Engineer: The target is peptide methionine sulfoxide reductase MsrB, an enzyme that repairs oxidized methionine. Its sequence is: MSNEKESNDLTPEQRYVTQDHGTEPAYSGKYNDTKTEGSYNCVCCGVELFSSSSKFDSGTGWPSFWEPASDESVETQEDLTLGMKRIEVHCQNCQAHLGHVFPDGPQPTGLRYCINSVSLDLEPKNLEED

The binder is an antibody Fv, which starts as: VH: QVQLVETGGGLVQPGGSLRLSCEASEITLSRYSLTWVRQAPGKGLEWVSLILVNGKTYLSDSLKGRFTVSRDNSKNTMNLEMNSLRAGDTAVYYCARLEDIGMRLTLVWGQGTTVTVSS VL: AIQLTQSPSSLSASVGDRVTITCQATHDIRSNLNWYQQKPGKAPKLLIYDASTLYTGVPSRFSGSGFGTTFTFTISSLQPEDIATYFCHQIYNPRLIFGPGTKVEIK

The two are predicted to dock like this:
Amino acid sequence: MSNEKESNDLTPEQRYVTQDHGTEPAYSGKYNDTKTEGSYNCVCCGVELFSSSSKFDSGTGWPSFWEPASDESVETQEDLTLGMKRIEVHCQNCQAHLGHVFPDGPQPTGLRYCINSVSLDLEPKNLEED
Amino acid sequence: QVQLVETGGGLVQPGGSLRLSCEASEITLSRYSLTWVRQAPGKGLEWVSLILVNGKTYLSDSLKGRFTVSRDNSKNTMNLEMNSLRAGDTAVYYCARLEDIGMRLTLVWGQGTTVTVSS
Amino acid sequence: AIQLTQSPSSLSASVGDRVTITCQATHDIRSNLNWYQQKPGKAPKLLIYDASTLYTGVPSRFSGSGFGTTFTFTISSLQPEDIATYFCHQIYNPRLIFGPGTKVEIK
């Protein structure tokens, strides 16, 4: 009942990625070059997926992170589409497709979470904390 | 095989202008970032320009002020406006689109169009 | 800015020889390097992407390796149809970066 409203609230691009397992065009996403500190939350359900502290410039045209926000933020599964073996990444809470993870990332993890911008919603860190 | 076709090449005198177009019949170019790359006779590939899906453009530093890249989504084309042409601009000009294979970027190239700058 | 170099600039080899080409980046580009073949008068054709992944339909005698700044392209047994210029290519940031190419000829 509430899932239909959440699906209907997504833009066509968000639905194509998060529900239909699509990939946004490289360099099209608003978070590819973003340096803002904050939390990258699931666009579908709002849970925190990645922190800006793990974001890095990969040169790939998609936002990249070297780890999720917590051990419970994302799930992975084998993806054999396109005639290659990849590891798909999705939101653990709502199963929205996010992107893929590759073993070519920087230390400390050696991993690169290659994530579609349209699957994320950035919550900026407040400038002043008391 | 080749989905991109460059047009507008030809012979032009130094100081002249030329407009190249890159078009496709089976794909929507507005979904892709697009690039111009040129190759002088017997030489390597030289990047000319890039236009991203969001419309932002980049040009080789040596060509700024003389060349302009744009796209026309209503005609499904990318264009390269070339002004103040010199003999050193003689080359085959390729358009290419950025293509992802599993979130890894590659180029898909057009056939090329020849520009000759000669008196 | 990232620059790519290749060595050698040209080579001649016999049919059946092992051919090796090196691409060097000035900065760490991880595995973000592609290899293209360009035959005379033709547009470039993708052979290898992501440093080591063979593109669909490319013969298995072609291979690539490397990570970071140094990359190697190998033809295990050179064939007559492999006469071409081979170049490495990297997309890093919004600018496209090409190696200068290596011309491969048959003796």

What does the site look like?

Analyst: It combines target strand residues, including R86, H100, F102, R112 and C114, with loops carrying Y27, G59, W62, M84 and D104. Numbering runs sequentially along each chain, without an antibody scheme. Every structure and outcome here is a computed prediction, with nothing measured.

Engineer: How does the starting design sit there?

Analyst: In CDR-H3, VH M103 lies against target T23, W62, H100 and C114, while VH R104 touches F102 and forms a salt bridge with D104. VH L52, L98 and L105 gather around target Y27. VL Y49 rests on target M84, and VL Y92 on G59.

Engineer: The first trial combines VH R31→K and VH G102→A. What happens?

Analyst: It ranks worse than the start, which remains the reference. Arginine and lysine at VH 31 both just graze target P25. VH G102 in CDR-H3 skims target L82, M84, R86 and F102, whereas alanine presses on R86. VL N93 also gains contact with target Y27. A methyl group may suit the charged R86 poorly, but this trial cannot separate the mutations.

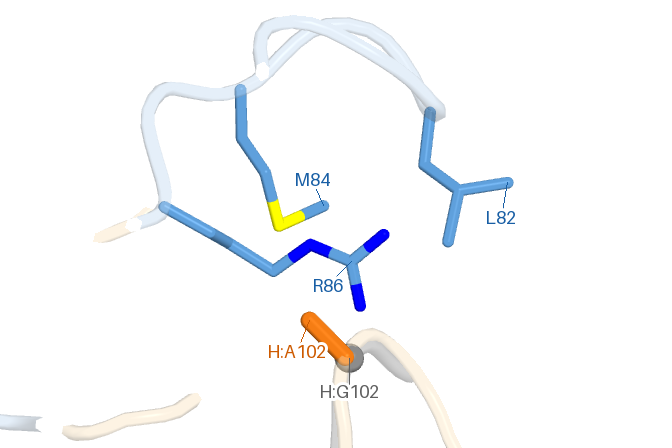
VH G102→A near target L82, M84 and R86, with the old side chain gray, the new one orange and target residues blue. The close-ups each come from a single predicted structure, whose polar contacts are dashed; the discussion ignores those that don't recur across predictions.

Engineer: What about VL R30→S, in CDR-L1?

Analyst: It ranks about level with the reference and is not kept. The arginine brushes target F56, D57, S58 and D104, the serine only D104, and VH M103 picks up target G99. The long, charged side chain seems to contribute little here.

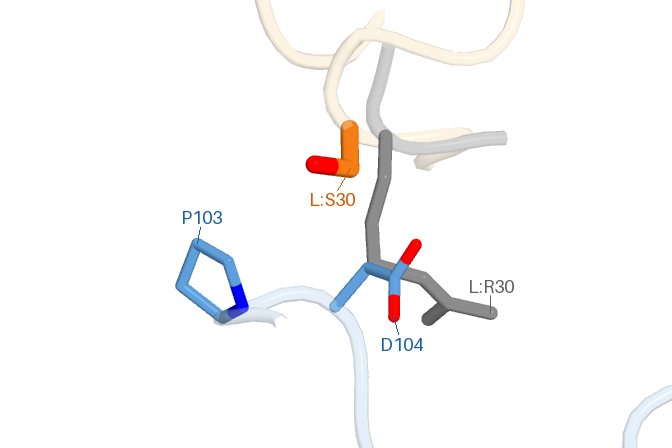
VL R30→S near target P103 and D104, with the old binder laid onto the new pose.

Engineer: And VL N93→M, in CDR-L3?

Analyst: That scores far below the reference. The asparagine only grazes target Y27, yet with methionine the complex has no reliable predicted arrangement. So faint a contact does not explain the loss, though the small polar residue may help shape the loop.

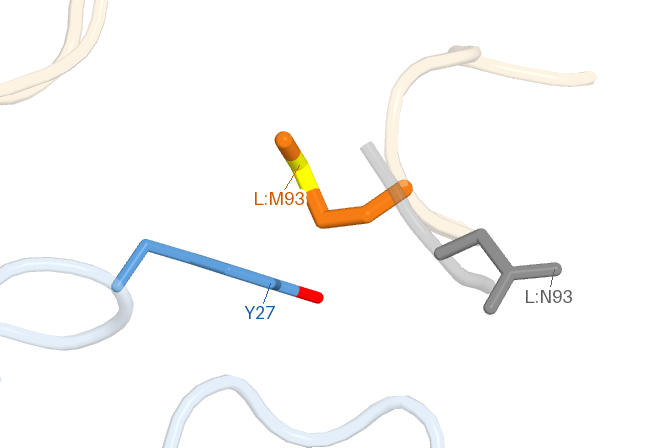
VL N93→M beside target Y27.

Engineer: How do VL Y49→F and VL T53→F fare together?

Analyst: They are predicted to improve binding, and both enter the reference. At framework position 49, phenylalanine keeps the tyrosine's contact with target M84, a greasy partner with little use for a hydroxyl. Position 53 in CDR-L2 has no consistent contact before or after. Elsewhere, VH R104 no longer sits close to the like charge of target R112. That may help, but neither mutation can take the credit alone.

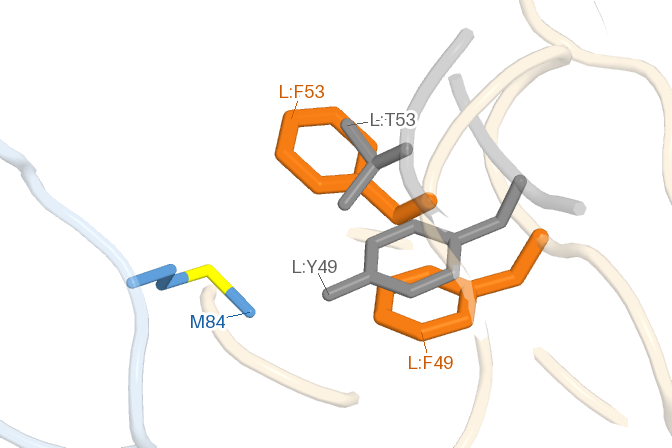
VL Y49→F and VL T53→F near target M84.

Engineer: Next come VH L98→E, G102→I and L105→A, all in CDR-H3.

Analyst: The combination ranks much worse and yields no dependable pose. In the reference, VH L98 touches target Y27, and VH L105 covers A26, Y27 and W62. Charging one leucine and shortening the other plausibly weakens that hydrophobic cover, while isoleucine adds branched bulk near target R86. Any of them could be responsible.

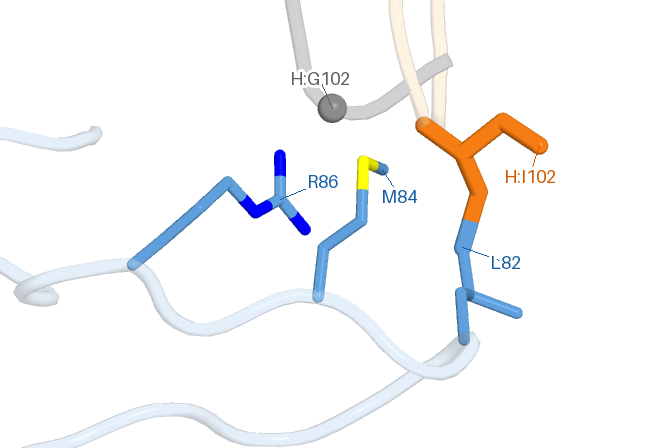
VH G102→I near target L82, M84 and R86.

Engineer: What does VH L52→W do in CDR-H2?

Analyst: It is predicted to impair binding severely. Tryptophan still meets target Y27, as leucine does, but VH L98 loses that residue. Meanwhile VL N93 gains Y27 and VL F53 gains target M84. I infer that the large ring rearranges the packing around Y27, at a cost the new contacts do not repay.

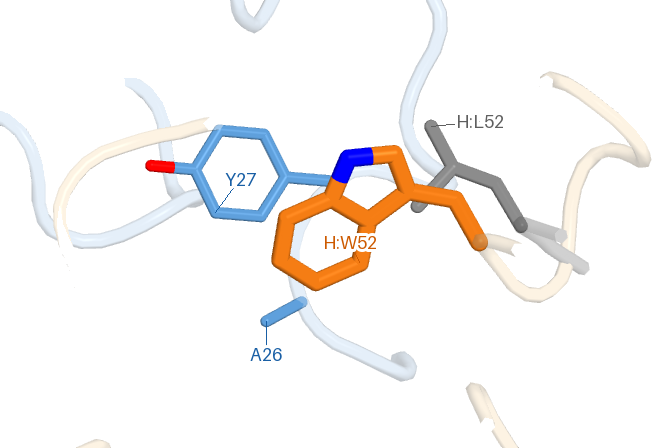
VH L52→W beside target A26 and Y27.

Engineer: And VH G102→D with VH L105→M?

Analyst: This pair scores far below the reference. It swaps the leucine on target A26, Y27 and W62 for a more flexible chain, and puts an acid where glycine skims L82, R86 and F102. No trustworthy pose emerges, so I cannot say which change is tolerated.

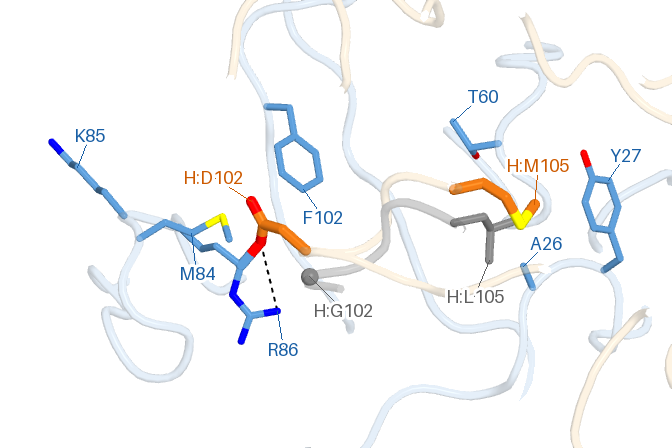
VH L105→M and VH G102→D with target A26, Y27, T60, M84, K85, R86 and F102.

Engineer: Suppose VH L52→G accompanies VH G102→I.

Analyst: The design ranks far worse, again without a settled pose. Glycine removes the side chain that rests on target Y27, and isoleucine may crowd the space beside R86. Both trials containing VH I102 fare badly, but each also removes a leucine from Y27, so the cause stays open.

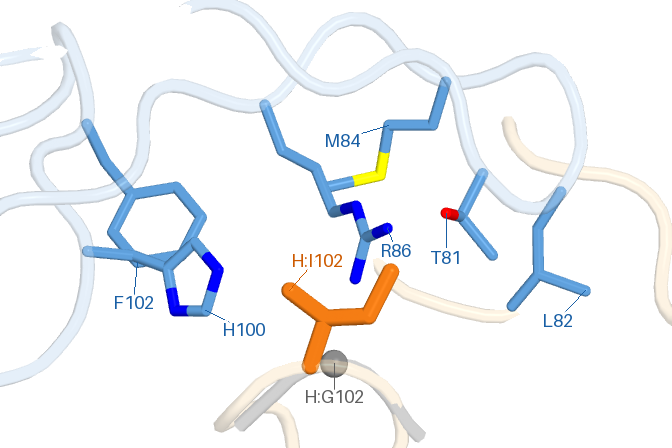
VH G102→I among target T81, L82, M84, R86, H100 and F102.

Engineer: How about VH R31→Y and VL Y92→G?

Analyst: Together they score below the reference. VH 31 still only brushes target P25. In CDR-L3, VL Y92 lies against target S58 and G59, while glycine hardly reaches G59. VL R30 gains a hydrogen bond to the backbone of target G105. Losing a flat ring against that loop is the likelier cause, though it is not isolated.

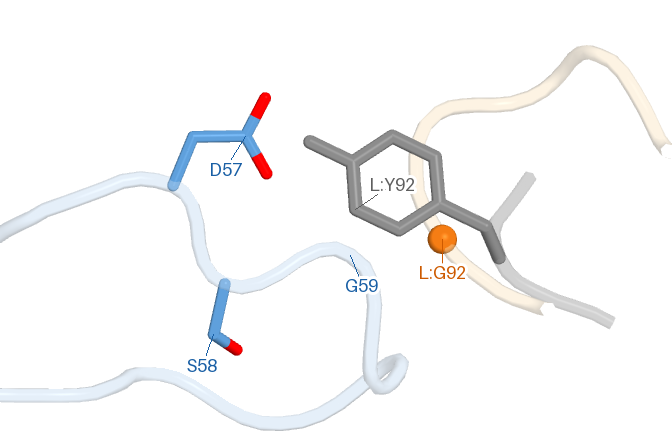
VL Y92→G beside target D57, S58 and G59.

Engineer: What comes of VL P94→A, also in CDR-L3?

Analyst: It ranks better and becomes the reference. Proline makes no lasting contact, whereas alanine packs against target Y27 and hydrogen-bonds to it through its backbone. The neighboring VL N93 gains backbone hydrogen bonds with target Y27 and G59. Proline lacks an amide hydrogen and restricts the chain, so replacing it probably lets the loop fit the target. The gain comes despite VH V53 leaving target S28 and VH L98 leaving Y27.

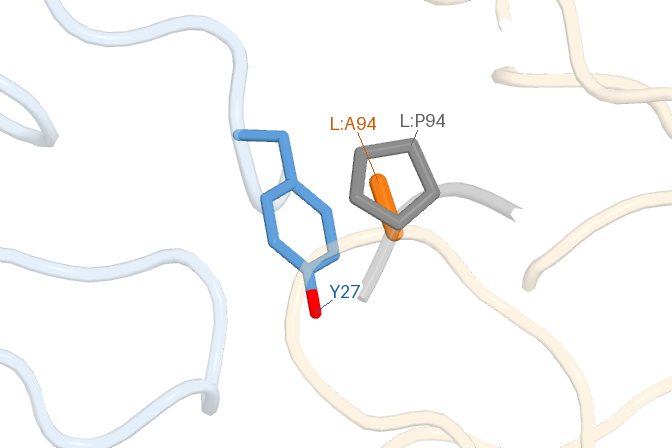
VL P94→A beside target Y27.

Engineer: And VH L105→G alone?

Analyst: The prediction is that it impairs binding. The leucine's packing on target A26, Y27 and W62 disappears, and VH R104 loses target F102 too. This suggests that the leucine both covers an aromatic patch and steadies its part of CDR-H3.

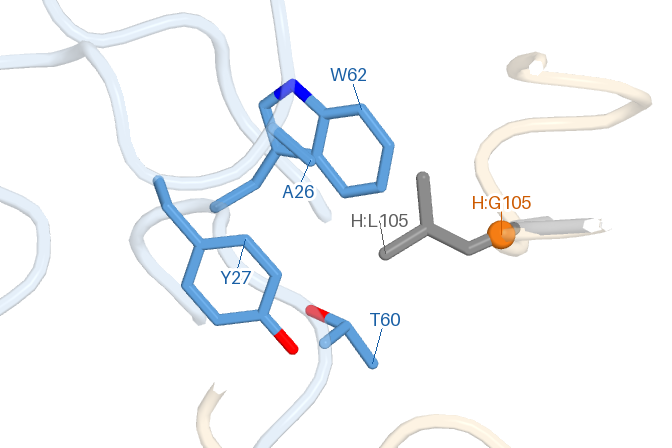
VH L105→G with target A26, Y27, T60 and W62.

Engineer: What about VH K56→R with VH I101→M?

Analyst: They score about the same as the reference, so neither is carried forward. In CDR-H2, arginine makes a salt bridge with target D33, where lysine has no regular partner. In CDR-H3, methionine brushes target L82 as well as the M84 that isoleucine grazes. A salt bridge at the edge of the site may gain little over contact with water.

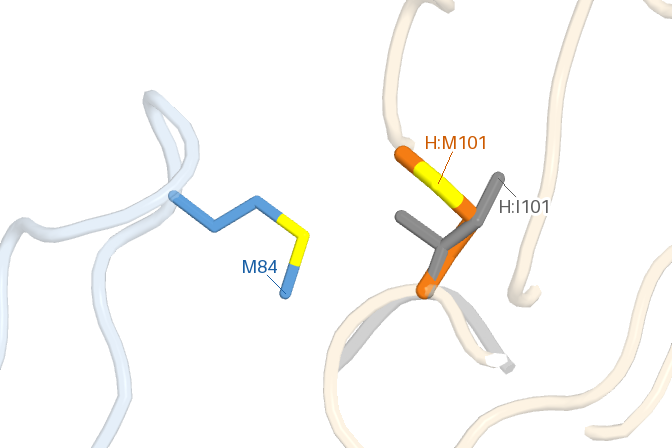
VH I101→M near target M84.

Engineer: How does VH M103→S turn out?

Analyst: It ranks worse. Methionine reaches target T23, W62, G99, H100 and C114. Serine packs only against F102, which VH R104 then loses. A short polar residue apparently cannot fill the pocket that a long, flexible, nonpolar one occupies.

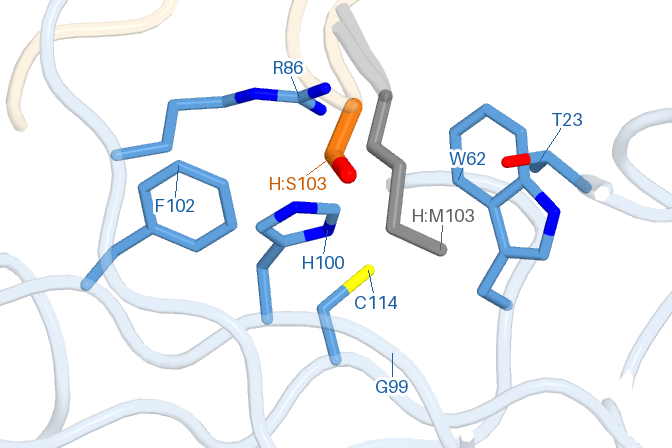
VH M103→S among target T23, W62, R86, G99, H100, F102 and C114.

Engineer: What does VH R31→K do by itself?

Analyst: Predicted binding is essentially unchanged, and the reference stays. This CDR-H1 position goes from grazing target P25 to having no consistent contact. That points toward VH G102→A as the problem in the first trial, although the reference has changed since then.

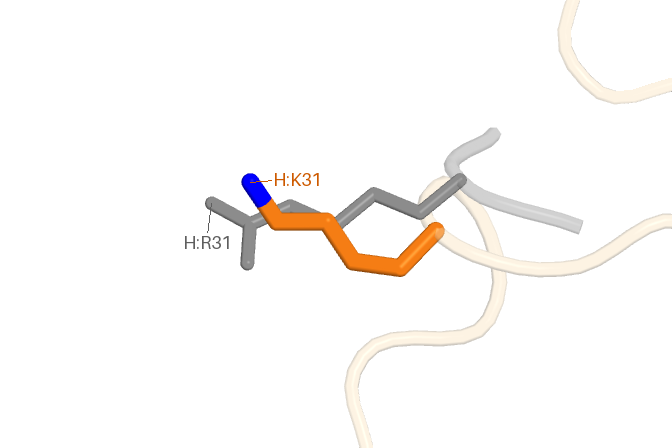
VH R31→K, with no target residue close enough to be drawn.

Engineer: And VH R104→H?

Analyst: It scores above the reference and is kept. In the current reference, the arginine touches target F102 and pairs with D104, but it is again close to the positive R112. Histidine retains the F102 contact and drops both charge interactions. Being mostly neutral, it may relieve a repulsion that costs more than the salt bridge provides.

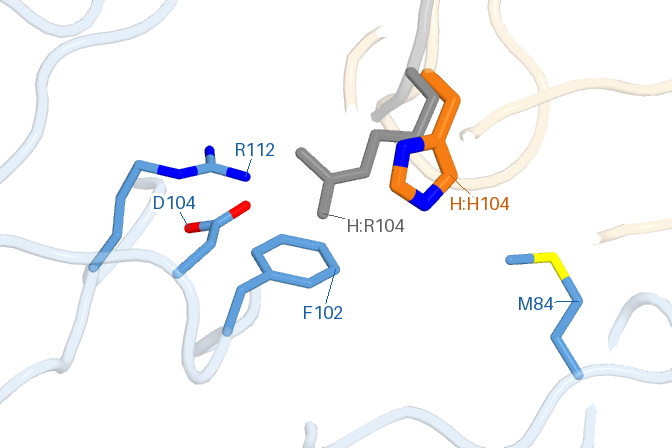
VH R104→H near target M84, F102, D104 and R112.

Engineer: What happens with VH G102→D, VL R30→P and VL F49→W?

Analyst: The set is predicted to improve binding and becomes the reference. VH D102 keeps the glycine's backbone hydrogen bond to target R86, adds a salt bridge to it and packs against H100, though it approaches the acidic D79. VL P30 trades the arginine's backbone hydrogen bonds with target D104 and G105 for packing on S58 and R112. VL W49 moves from target M84 to L82 and R86.

Elsewhere, VH D100 gains target T23, VH M103 exchanges H100 for G99 and I115, and VH L105 loses Y27. An acid and an aromatic ring both suit an arginine like R86, but the credit is shared. The earlier poor result with VH D102 may therefore reflect VH L105→M or the different background.

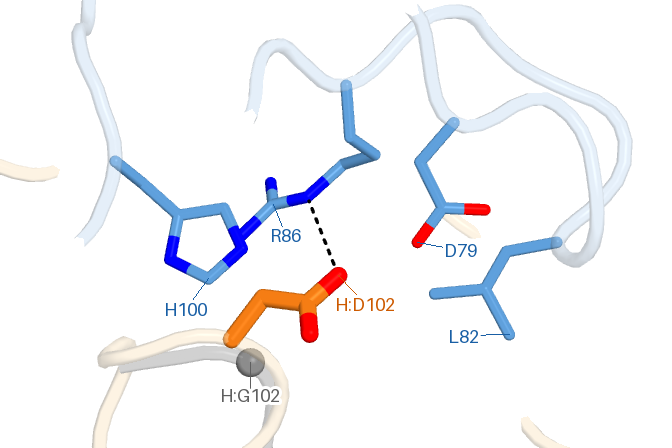
VH G102→D with target D79, L82, R86 and H100.

Engineer: What about VL Y92→H?

Analyst: It ranks neither better nor worse, and tyrosine stays. Both rings lie against target G59, so a flat side chain seems sufficient there.

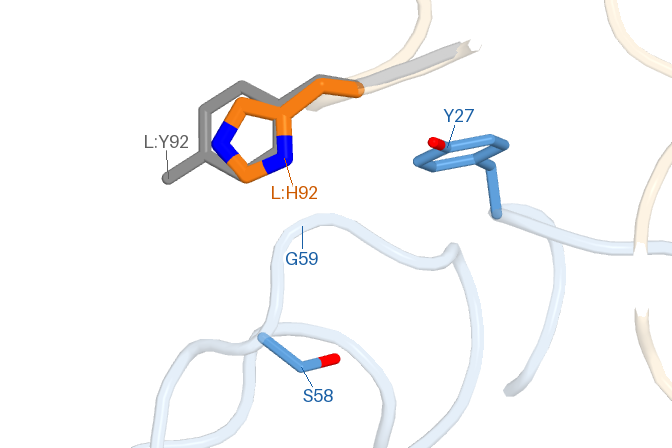
VL Y92→H near target Y27, S58 and G59.

Engineer: Which design is best overall?

Analyst: The one carrying VH G102→D and R104→H with VL R30→P, Y49→W, T53→F and P94→A. It ranks far better than the start, and its predicted interface is confident. Its sequence is: VH: QVQLVETGGGLVQPGGSLRLSCEASEITLSRYSLTWVRQAPGKGLEWVSLILVNGKTYLSDSLKGRFTVSRDNSKNTMNLEMNSLRAGDTAVYYCARLEDIDMHLTLVWGQGTTVTVSS VL: AIQLTQSPSSLSASVGDRVTITCQATHDIPSNLNWYQQKPGKAPKLLIWDASFLYTGVPSRFSGSGFGTTFTFTISSLQPEDIATYFCHQIYNARLIFGPGTKVEIK

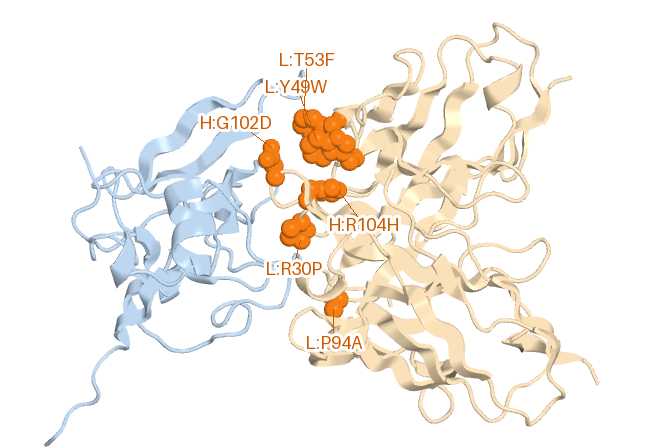
The whole final complex, with the target pale blue, the binder pale orange and side chains that differ from the start as orange spheres.

Engineer: So what does this target want from a binder?

Analyst: The predictions favor a long nonpolar side chain at VH 103, reaching target W62 and C114, and leucines at VH 105 against A26 and W62 and at VH 52 against Y27. In CDR-L3, they favor a ring at VL 92, asparagine at 93 and alanine at 94, with the backbone free to bond to target Y27 and G59.

Around target R86, the best design places the acids VH D102 and VL D50 and the aromatic VL W49, with VL F53 on M84, although their separate contributions are unknown. Near target R112, histidine is preferred to arginine at VH 104.

The predictions argue against shrinking VH 103 or 105, and against tryptophan at VH 52, methionine at VL 93 or proline at VL 94. Alanine and isoleucine at VH 102 are also suspect, though they appear only in combinations.